# Antibody swaps against a NUDIX domain-containing protein

The target is a NUDIX domain-containing protein from Bacillaceae.

Target sequence: MYPRAKSLGLVIHKDLLLLEQYKGKHSNGEGNFYRPLGGTIEFGERSDWTVNREFKEELGTEVIIQRYLTCLENIFKINGDVGHEIFQIYLVDLKEEWMYDKPYLEVKEGTRFYKAHWVPIRKVLDGNEFIYPEGLTQIIKNYVLF

Starting antibody Fv, numbered sequentially along each chain: VH: QVQLQESGPGLVKPSETLSLTCTVSGFKSFIREDHWVRQAPGKGLEWLGVISRAGGTLYNTPFTSRLTISVDTSKNQFSLKLSSVTAADTAVYYCARLENPSKLHWGQGTLVTVSS VL: EIVLTQSPDFQSVTPKEKVTITCRASQSLINSLHWYQQKPDQSPKLLIKHASILESGIPSRFSGSGSGTDFTLTINSLEAEDAATYYCQQRYGPRLTFGQGTKLEIK

The predicted pose of the binder on its target:
Amino acid sequence: MYPRAKSLGLVIHKDLLLLEQYKGKHSNGEGNFYRPLGGTIEFGERSDWTVNREFKEELGTEVIIQRYLTCLENIFKINGDVGHEIFQIYLVDLKEEWMYDKPYLEVKEGTRFYKAHWVPIRKVLDGNEFIYPEGLTQIIKNYVLF
Amino acid sequence: QVQLQESGPGLVKPSETLSLTCTVSGFKSFIREDHWVRQAPGKGLEWLGVISRAGGTLYNTPFTSRLTISVDTSKNQFSLKLSSVTAADTAVYYCARLENPSKLHWGQGTLVTVSS
Amino acid sequence: EIVLTQSPDFQSVTPKEKVTITCRASQSLINSLHWYQQKPDQSPKLLIKHASILESGIPSRFSGSGSGTDFTLTINSLEAEDAATYYCQQRYGPRLTFGQGTKLEIK
Repeated sequence: MYPRAKSLGLVIHKDLLLLEQYKGKHSNGEGNFYRPLGGTIEFGERSDWTVNREFKEELGTEVIIQRYLTCLENIFKINGDVGHEIFQIYLVDLKEEWMYDKPYLEVKEGTRFYKAHWVPIRKVLDGNEFIYPEGLTQIIKNYVLF
Repeated sequence: QVQLQESGPGLVKPSETLSLTCTVSGFKSFIREDHWVRQAPGKGLEWLGVISRAGGTLYNTPFTSRLTISVDTSKNQFSLKLSSVTAADTAVYYCARLENPSKLHWGQGTLVTVSS
Repeated sequence: EIVLTQSPDFQSVTPKEKVTITCRASQSLINSLHWYQQKPDQSPKLLIKHASILESGIPSRFSGSGSGTDFTLTINSLEAEDAATYYCQQRYGPRLTFGQGTKLEIK
């Protein structure tokens, strides 16, 4: 049993964040919640390679790494079992510039399709939209907006 | 189009405070960071410091005791104050603004001479 | 603190030759390294962004390569107008660090 290592790409365009929308149960209730795109770091893979590979697979675009932001650790319980995630978080730009002009982007995860929306940062900071992993709002405040 | 314009006295006496203002026009997008950079005659580019949208500042280590960067969002301006200047502070001073997505805009630069 | 070291400090070059300028970082920047050209009495002009992406309007004789700690600016067929000082710059963190500069002269 090992901590799950993940890498996330935070995309900011003007006052908007690119966030994948999910529905279901989450730590703050049930309904819509959001997460940056990214995924699991594969064995032998650098975390910056991970974020680029995941964006290529899910959106069809490479990314440009702007800045490494920080490492975020999340430890939780599900049905009495301890979950442990370690996130490497990058600020990235989409290499495909036309994607910035779309109201949303289609995300492919395996055989499932989701939507990534341009979500106002203010709604995330105000708590009007729920973003995960927990602690990400503070990272945005501390490392992107400082 | 975004334009940055430095303004302030071109001549400052030793031991006084160098004060510059950068006025930004044509900019309607989200501000990420506002920077000051200088270049002494015949020398390379030297980063002085930054102020973020949230008002946080970082200063280059040699300047931490003398440098103040501030912003006036109502006027779309940001400013530099460098106290206790000497002849070594004679330089061309540039302001620069980082927007999202990451594009750094430079001012034209202004020469400040520190002389008796 | 991130330190950028350029090489060489100065180079005198014949027109039409290939010119290579290097920039080494004290820690990995991934690809957050940018190249500027500065002519006398002018503001720095962006040439290459993110290590290898040519800025709009810059001649294709300019190219950038590298990642991590070792970066290269290449001018494939030097023209007289390319006489200038060249700087690498990092934006990996909020502190902007510049290399010491490389001055190119035309023989």

All structures and outcomes here are computed predictions, and none has been measured in an experiment.

## 1. Light-chain Arg91 to Gln

Would the antibody bind better or worse after this swap?

Result: Far worse, by prediction. Arg91 only grazes target Gln66 and Arg67, yet with the shorter, neutral Gln the antibody cannot be placed reliably on the target. Such faint contacts do not explain the loss. The starting sequence remains the working design.

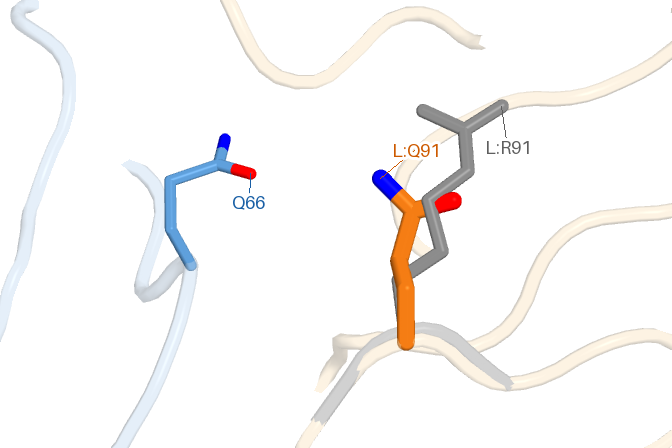
Light-chain Arg91 to Gln, overlaid on the earlier pose near target Gln66, with the old side chain gray, the new one orange and target residues blue. In every panel, a dashed line is a polar contact in that particular model; the text follows the consensus of the predictions, so the two can differ.

## 2. Heavy-chain Ser52 to Met and light-chain Ile30 to Trp

In brief, what does this pair do to binding?

Result: A large predicted decline. Ser52 hydrogen-bonds to the backbone of target Leu145 and Phe146, while Ile30 rests against target Asp48 and Ile65. The mutant has no dependable pose. Met lacks the hydroxyl and both replacements are bulkier, so lost bonds or crowding could be responsible.

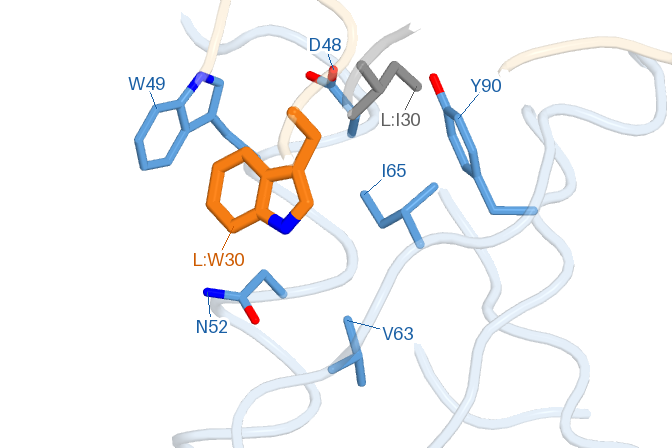
Light-chain Ile30 to Trp, with target residues including Asp48, Trp49 and Ile65.

## 3. Heavy-chain Asn100 to Leu and Ser102 to Tyr

If I introduce both swaps, does binding go down?

Result: No, predicted binding rises sharply. Asn100 hardly reaches the target, whereas Leu100 packs against target Ile12 and Val144 and forms a backbone-to-backbone hydrogen bond with Lys14. Tyr102 gives up serine's bond to target Gln66 and finds no lasting partner.

The pose also shifts: the backbones of heavy-chain Phe30 and Ile31 bond to target Asp15, and heavy-chain Glu33 loses its salt bridge with target Arg67. Leucine plausibly suits the hydrophobic patch, though neither swap is tested alone. Both enter the working design.

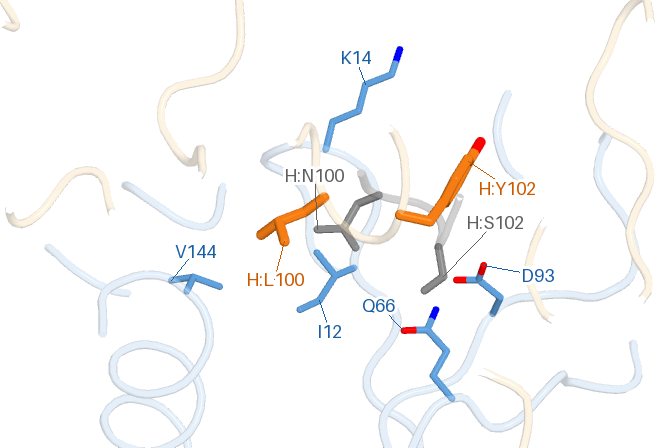
Heavy-chain Asn100 to Leu and Ser102 to Tyr, with target Ile12, Lys14, Gln66, Asp93 and Val144.

## 4. Heavy-chain Phe30 to Ile

Would this mutant bind better or worse?

Result: Worse, according to the prediction. Ile keeps the backbone bond to target Asp15 and the packing against Arg122. Elsewhere, despite some new contacts, heavy-chain Ile31 leaves target Val144, and heavy-chain Glu33 and Val50 leave target Phe146. The aromatic ring may help seat these residues. Phe30 stays.

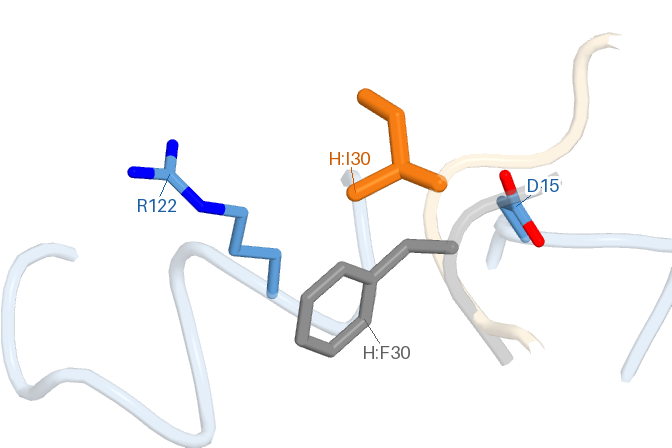
Heavy-chain Phe30 to Ile, with target Asp15 and Arg122.

## 5. Heavy-chain Arg53 to Pro

What is the predicted consequence for binding?

Result: Improvement. Both residues lie against target Leu145, but arginine also holds a positive charge near target Arg122. Proline probably relieves that repulsion. Heavy-chain Phe30 and Ile31 lose their backbone bonds to target Asp15, while heavy-chain Ser29 and Ile31 now pack against it and Phe30 reaches target Leu145. Pro53 joins the working design.

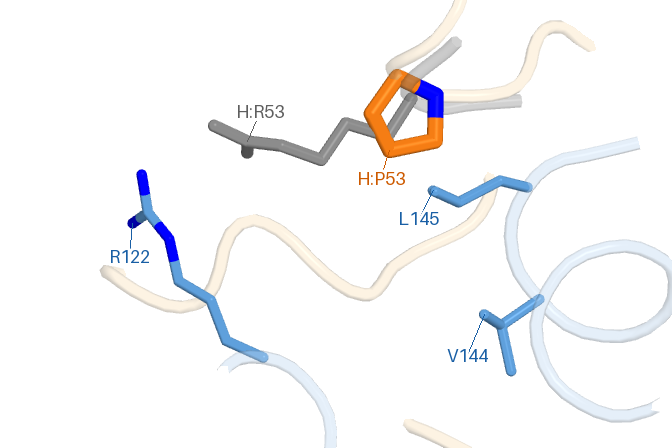
Heavy-chain Arg53 to Pro, with target Arg122, Val144 and Leu145.

## 6. Heavy-chain Gly56 to Asn and light-chain Pro94 to Tyr

If I make these two swaps, does binding drop?

Result: No, it is expected to hold about steady. Asn56 hydrogen-bonds to the backbone of target Phe146, and Tyr94 to that of target Asn142 and Tyr143. However, heavy-chain Val50 and Leu58 come off target Phe146, and heavy-chain Ser52 off Leu145. New bonds and lost packing may cancel out. Neither swap is kept.

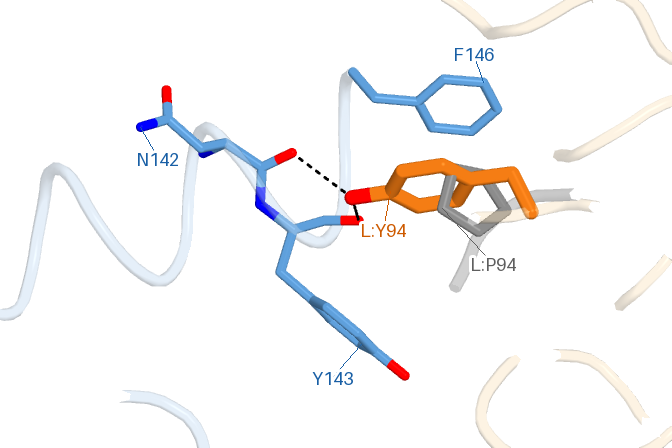
Light-chain Pro94 to Tyr, with target Asn142, Tyr143 and Phe146.

## 7. Heavy-chain Ile31 to Val and light-chain Pro94 to Tyr

Would binding be better or worse with this combination?

Result: Worse, as modelled. The smaller Val31 still meets target Asp15, Ile121 and Val144. Tyr94 retains contact with target Phe146, adds Tyr143 and bonds to the Asn142 backbone. The cost may lie elsewhere: heavy-chain Ser52 and Pro53 lose target Leu145, and light-chain Tyr92 loses its backbone bond to target Arg67. Neither swap can be singled out, and both are dropped.

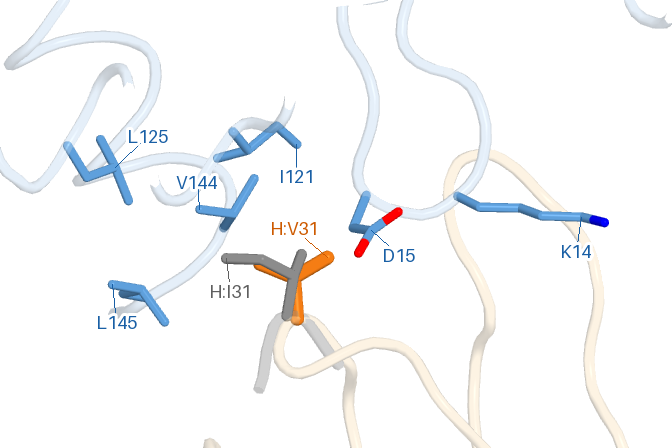
Heavy-chain Ile31 to Val, with target residues including Asp15, Ile121 and Val144.

## 8. Light-chain Pro94 to Phe

How would you sum up the effect on binding?

Result: A steep predicted decline. Proline sits against target Phe146, but with Phe no trustworthy complex emerges. A large ring may be hard to accommodate here without the hydrogen bonds that tyrosine offers, although tyrosine appears only alongside other swaps. Pro94 stays.

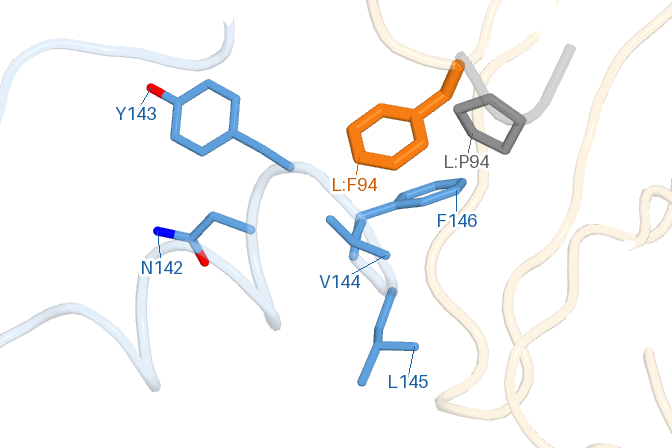
Light-chain Pro94 to Phe, with target Asn142 through Phe146.

## 9. Light-chain Gly93 to Arg

If I put arginine here, does binding go down?

Result: Yes, computed binding drops. Glycine just brushes target Arg67. Arginine packs against target Tyr143 and bonds to the backbone of Asn142 and Tyr143. Meanwhile, light-chain Tyr92 loses its backbone bond to target Arg67, and heavy-chain packing on target Leu145 and Phe146 thins. Glycine's flexibility may help this loop sit well, and Gly93 is retained.

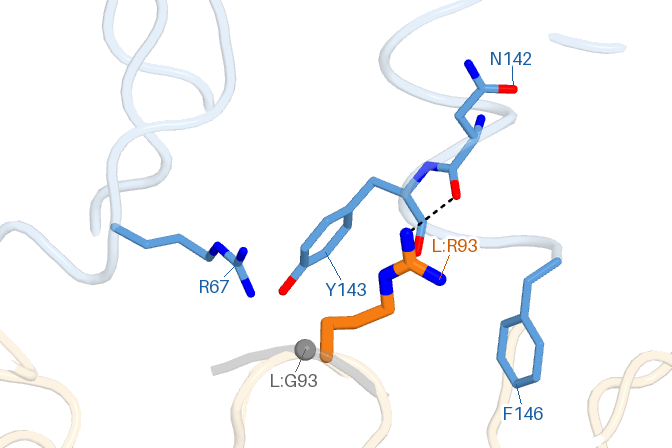
Light-chain Gly93 to Arg, with target Arg67, Asn142, Tyr143 and Phe146.

## 10. Light-chain Tyr92 to Leu

Would the antibody bind better or worse with leucine?

Result: Neither, it is predicted to be similar. Leucine loses tyrosine's packing against target Arg67 but keeps the backbone hydrogen bond to it. That bond needs no particular side chain, which may explain the tolerance. The working design keeps Tyr92.

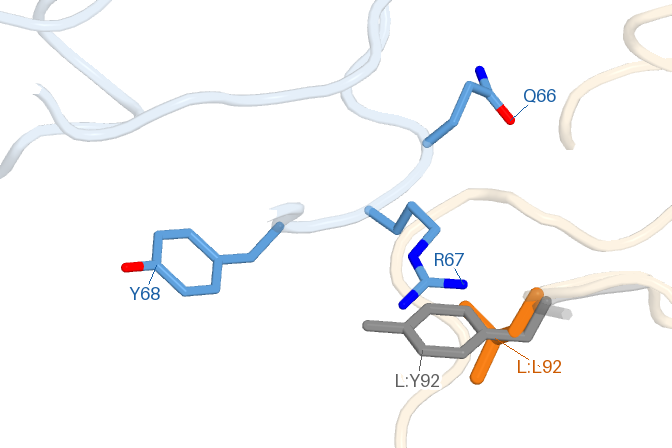
Light-chain Tyr92 to Leu, with target Gln66, Arg67 and Tyr68.

## 11. Heavy-chain Ser29 to Met

What happens to binding?

Result: A large modelled decline. Serine fits against target Asp15, which methionine scarcely contacts. Heavy-chain Leu100 also loses its backbone bond with target Lys14, and heavy-chain Ser52 leaves target Leu145. A long, nonpolar side chain may suit the charged aspartate poorly and unsettle the other loops. Ser29 stays.

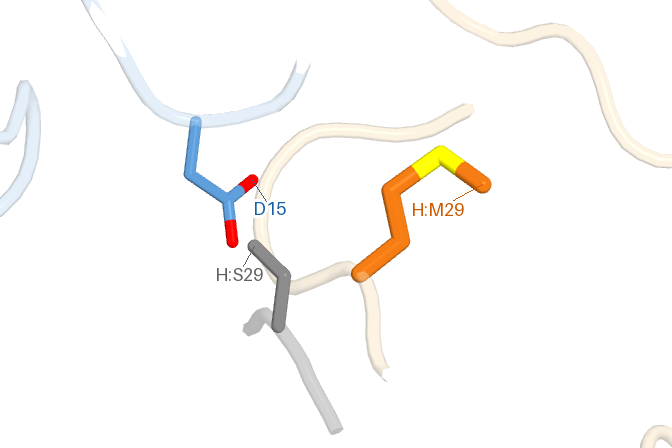
Heavy-chain Ser29 to Met, with target Asp15.

## 12. Heavy-chain Phe30 to Ile and Ile31 to Val

If I introduce these together, does binding fall?

Result: Yes, predicted binding falls a long way. Ile30 holds target Arg122 but loses Leu145, Val31 trades target Val144 for Lys14, and heavy-chain Ser29 leaves target Asp15. Shrinking both side chains seems to uncover hydrophobic target surface, in keeping with the earlier mutants that carry either swap. Neither is adopted.

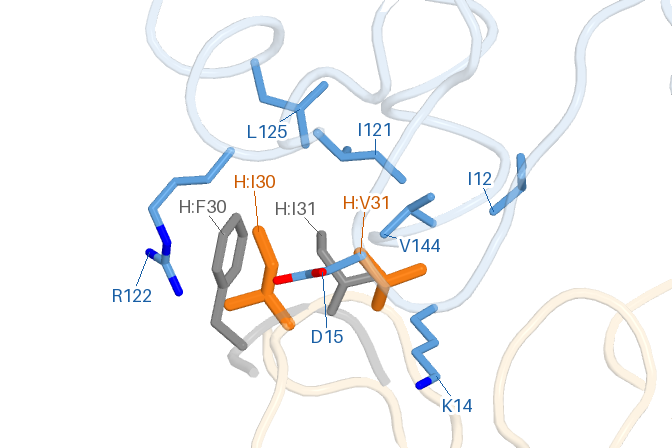
Heavy-chain Phe30 to Ile and Ile31 to Val, with target residues including Lys14, Asp15, Arg122 and Val144.

## 13. Heavy-chain Ile51 to Phe

Would the antibody bind better or worse with phenylalanine here?

Result: Worse, the model suggests. Either residue only skims target Phe146, so the effect is probably indirect. Heavy-chain Phe30 and Ser52 lose target Leu145, and heavy-chain Ile31 loses Val144. Light-chain Arg91 gains a backbone bond to target Arg67, but their positive charges draw close. Ile51 stays.

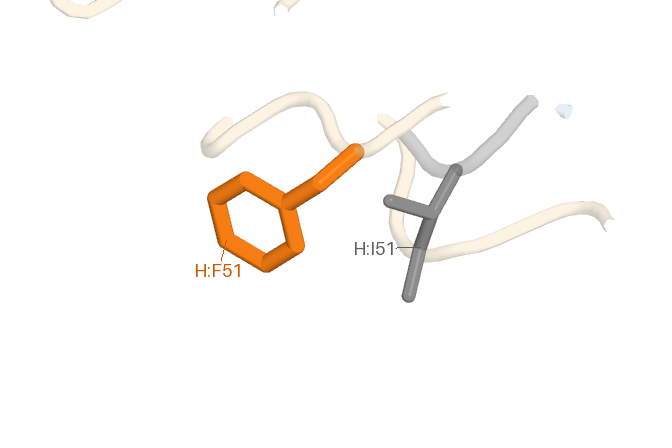
Heavy-chain Ile51 to Phe, with no target residue near enough to draw.

## 14. Light-chain Ser32 to His

Put briefly, what is the consequence for binding?

Result: A major predicted decline. Serine hydrogen-bonds to both the backbone and side chain of target Gln66. Histidine merely leans on Gln66 and bonds to the target Ile65 backbone instead. Light-chain Ile30 loses target Ile65 and Arg67, and heavy-chain Leu58 loses target Phe146. The ring is probably too large for this close polar fit, and Ser32 is kept.

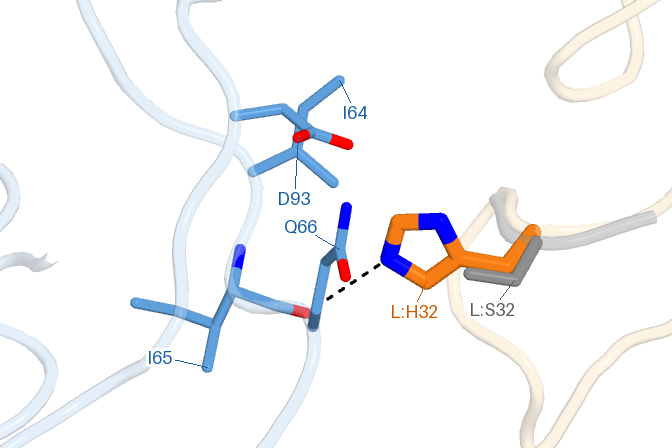
Light-chain Ser32 to His, with the old binder overlaid on the new pose beside target Ile64, Ile65, Gln66 and Asp93.

## 15. Heavy-chain Glu33 to Tyr and light-chain Arg91 to Lys

If I make both changes, does binding go down?

Result: Yes, it is predicted to drop. Tyr33 keeps glutamate's contact with target Phe146, and also packs against Val144 and bonds to its backbone. Lys91 loses arginine's hydrogen bond to target Tyr143. Heavy-chain Phe30 and Ser52 slip off target Leu145, and heavy-chain Val50 off Phe146. These losses may outweigh the gains, but either swap could be responsible. Neither is kept.

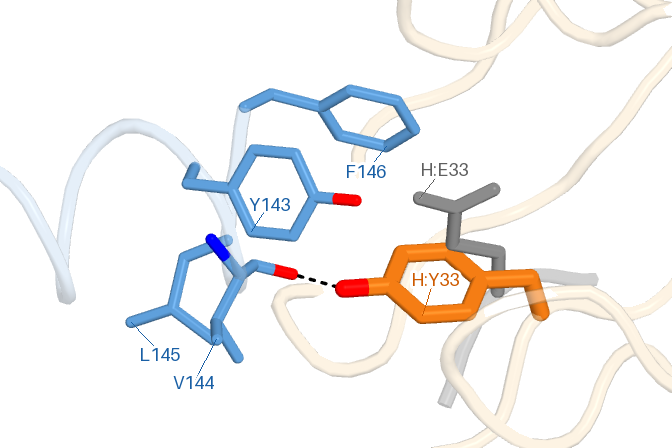
Heavy-chain Glu33 to Tyr, with target Tyr143 through Phe146.

## Which design comes out best?

The best design carries heavy-chain Arg53 to Pro, Asn100 to Leu and Ser102 to Tyr, with the light chain unchanged. It is predicted to bind far better than the start, and its interface is modelled with confidence.

Final sequence: VH: QVQLQESGPGLVKPSETLSLTCTVSGFKSFIREDHWVRQAPGKGLEWLGVISPAGGTLYNTPFTSRLTISVDTSKNQFSLKLSSVTAADTAVYYCARLELPYKLHWGQGTLVTVSS VL: EIVLTQSPDFQSVTPKEKVTITCRASQSLINSLHWYQQKPDQSPKLLIKHASILESGIPSRFSGSGSGTDFTLTINSLEAEDAATYYCQQRYGPRLTFGQGTKLEIK

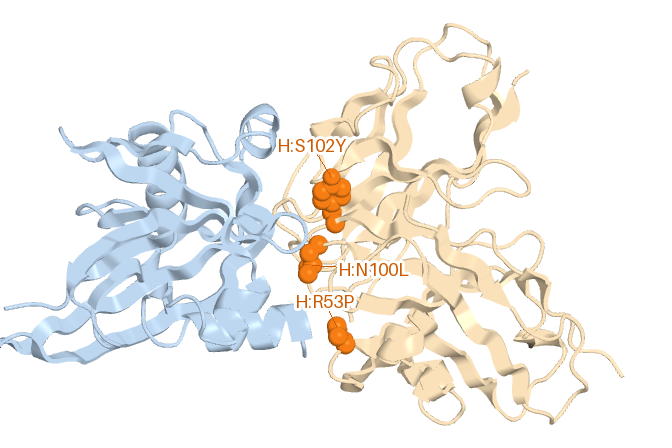
The whole final complex, with the target pale blue, the binder pale orange and side chains that differ from the start as orange spheres.

## What does this target want from a binder?

The predictions favor hydrophobic cover over target Ile12, Val144, Leu145 and Phe146. Heavy-chain Phe30, Ile31, Val50, Pro53, Leu58 and Leu100 supply much of it, together with light-chain Pro94. Near target Arg122, they prefer uncharged proline to arginine at heavy-chain position 53.

At the polar contacts they favor small side chains: heavy-chain Ser29 against target Asp15, and light-chain Ser32 bonded to target Gln66. They also favor keeping light-chain Arg91, which bonds to target Tyr143, while light-chain position 92 accepts either Tyr or Leu.

They discourage shrinking heavy-chain positions 30 and 31, adding bulk at heavy-chain 29 and 51 or light-chain 32 and 93, and placing Phe at light-chain 94. Extra hydrogen bonds bring no predicted benefit in the mutants that also give up packing on target Leu145 and Phe146.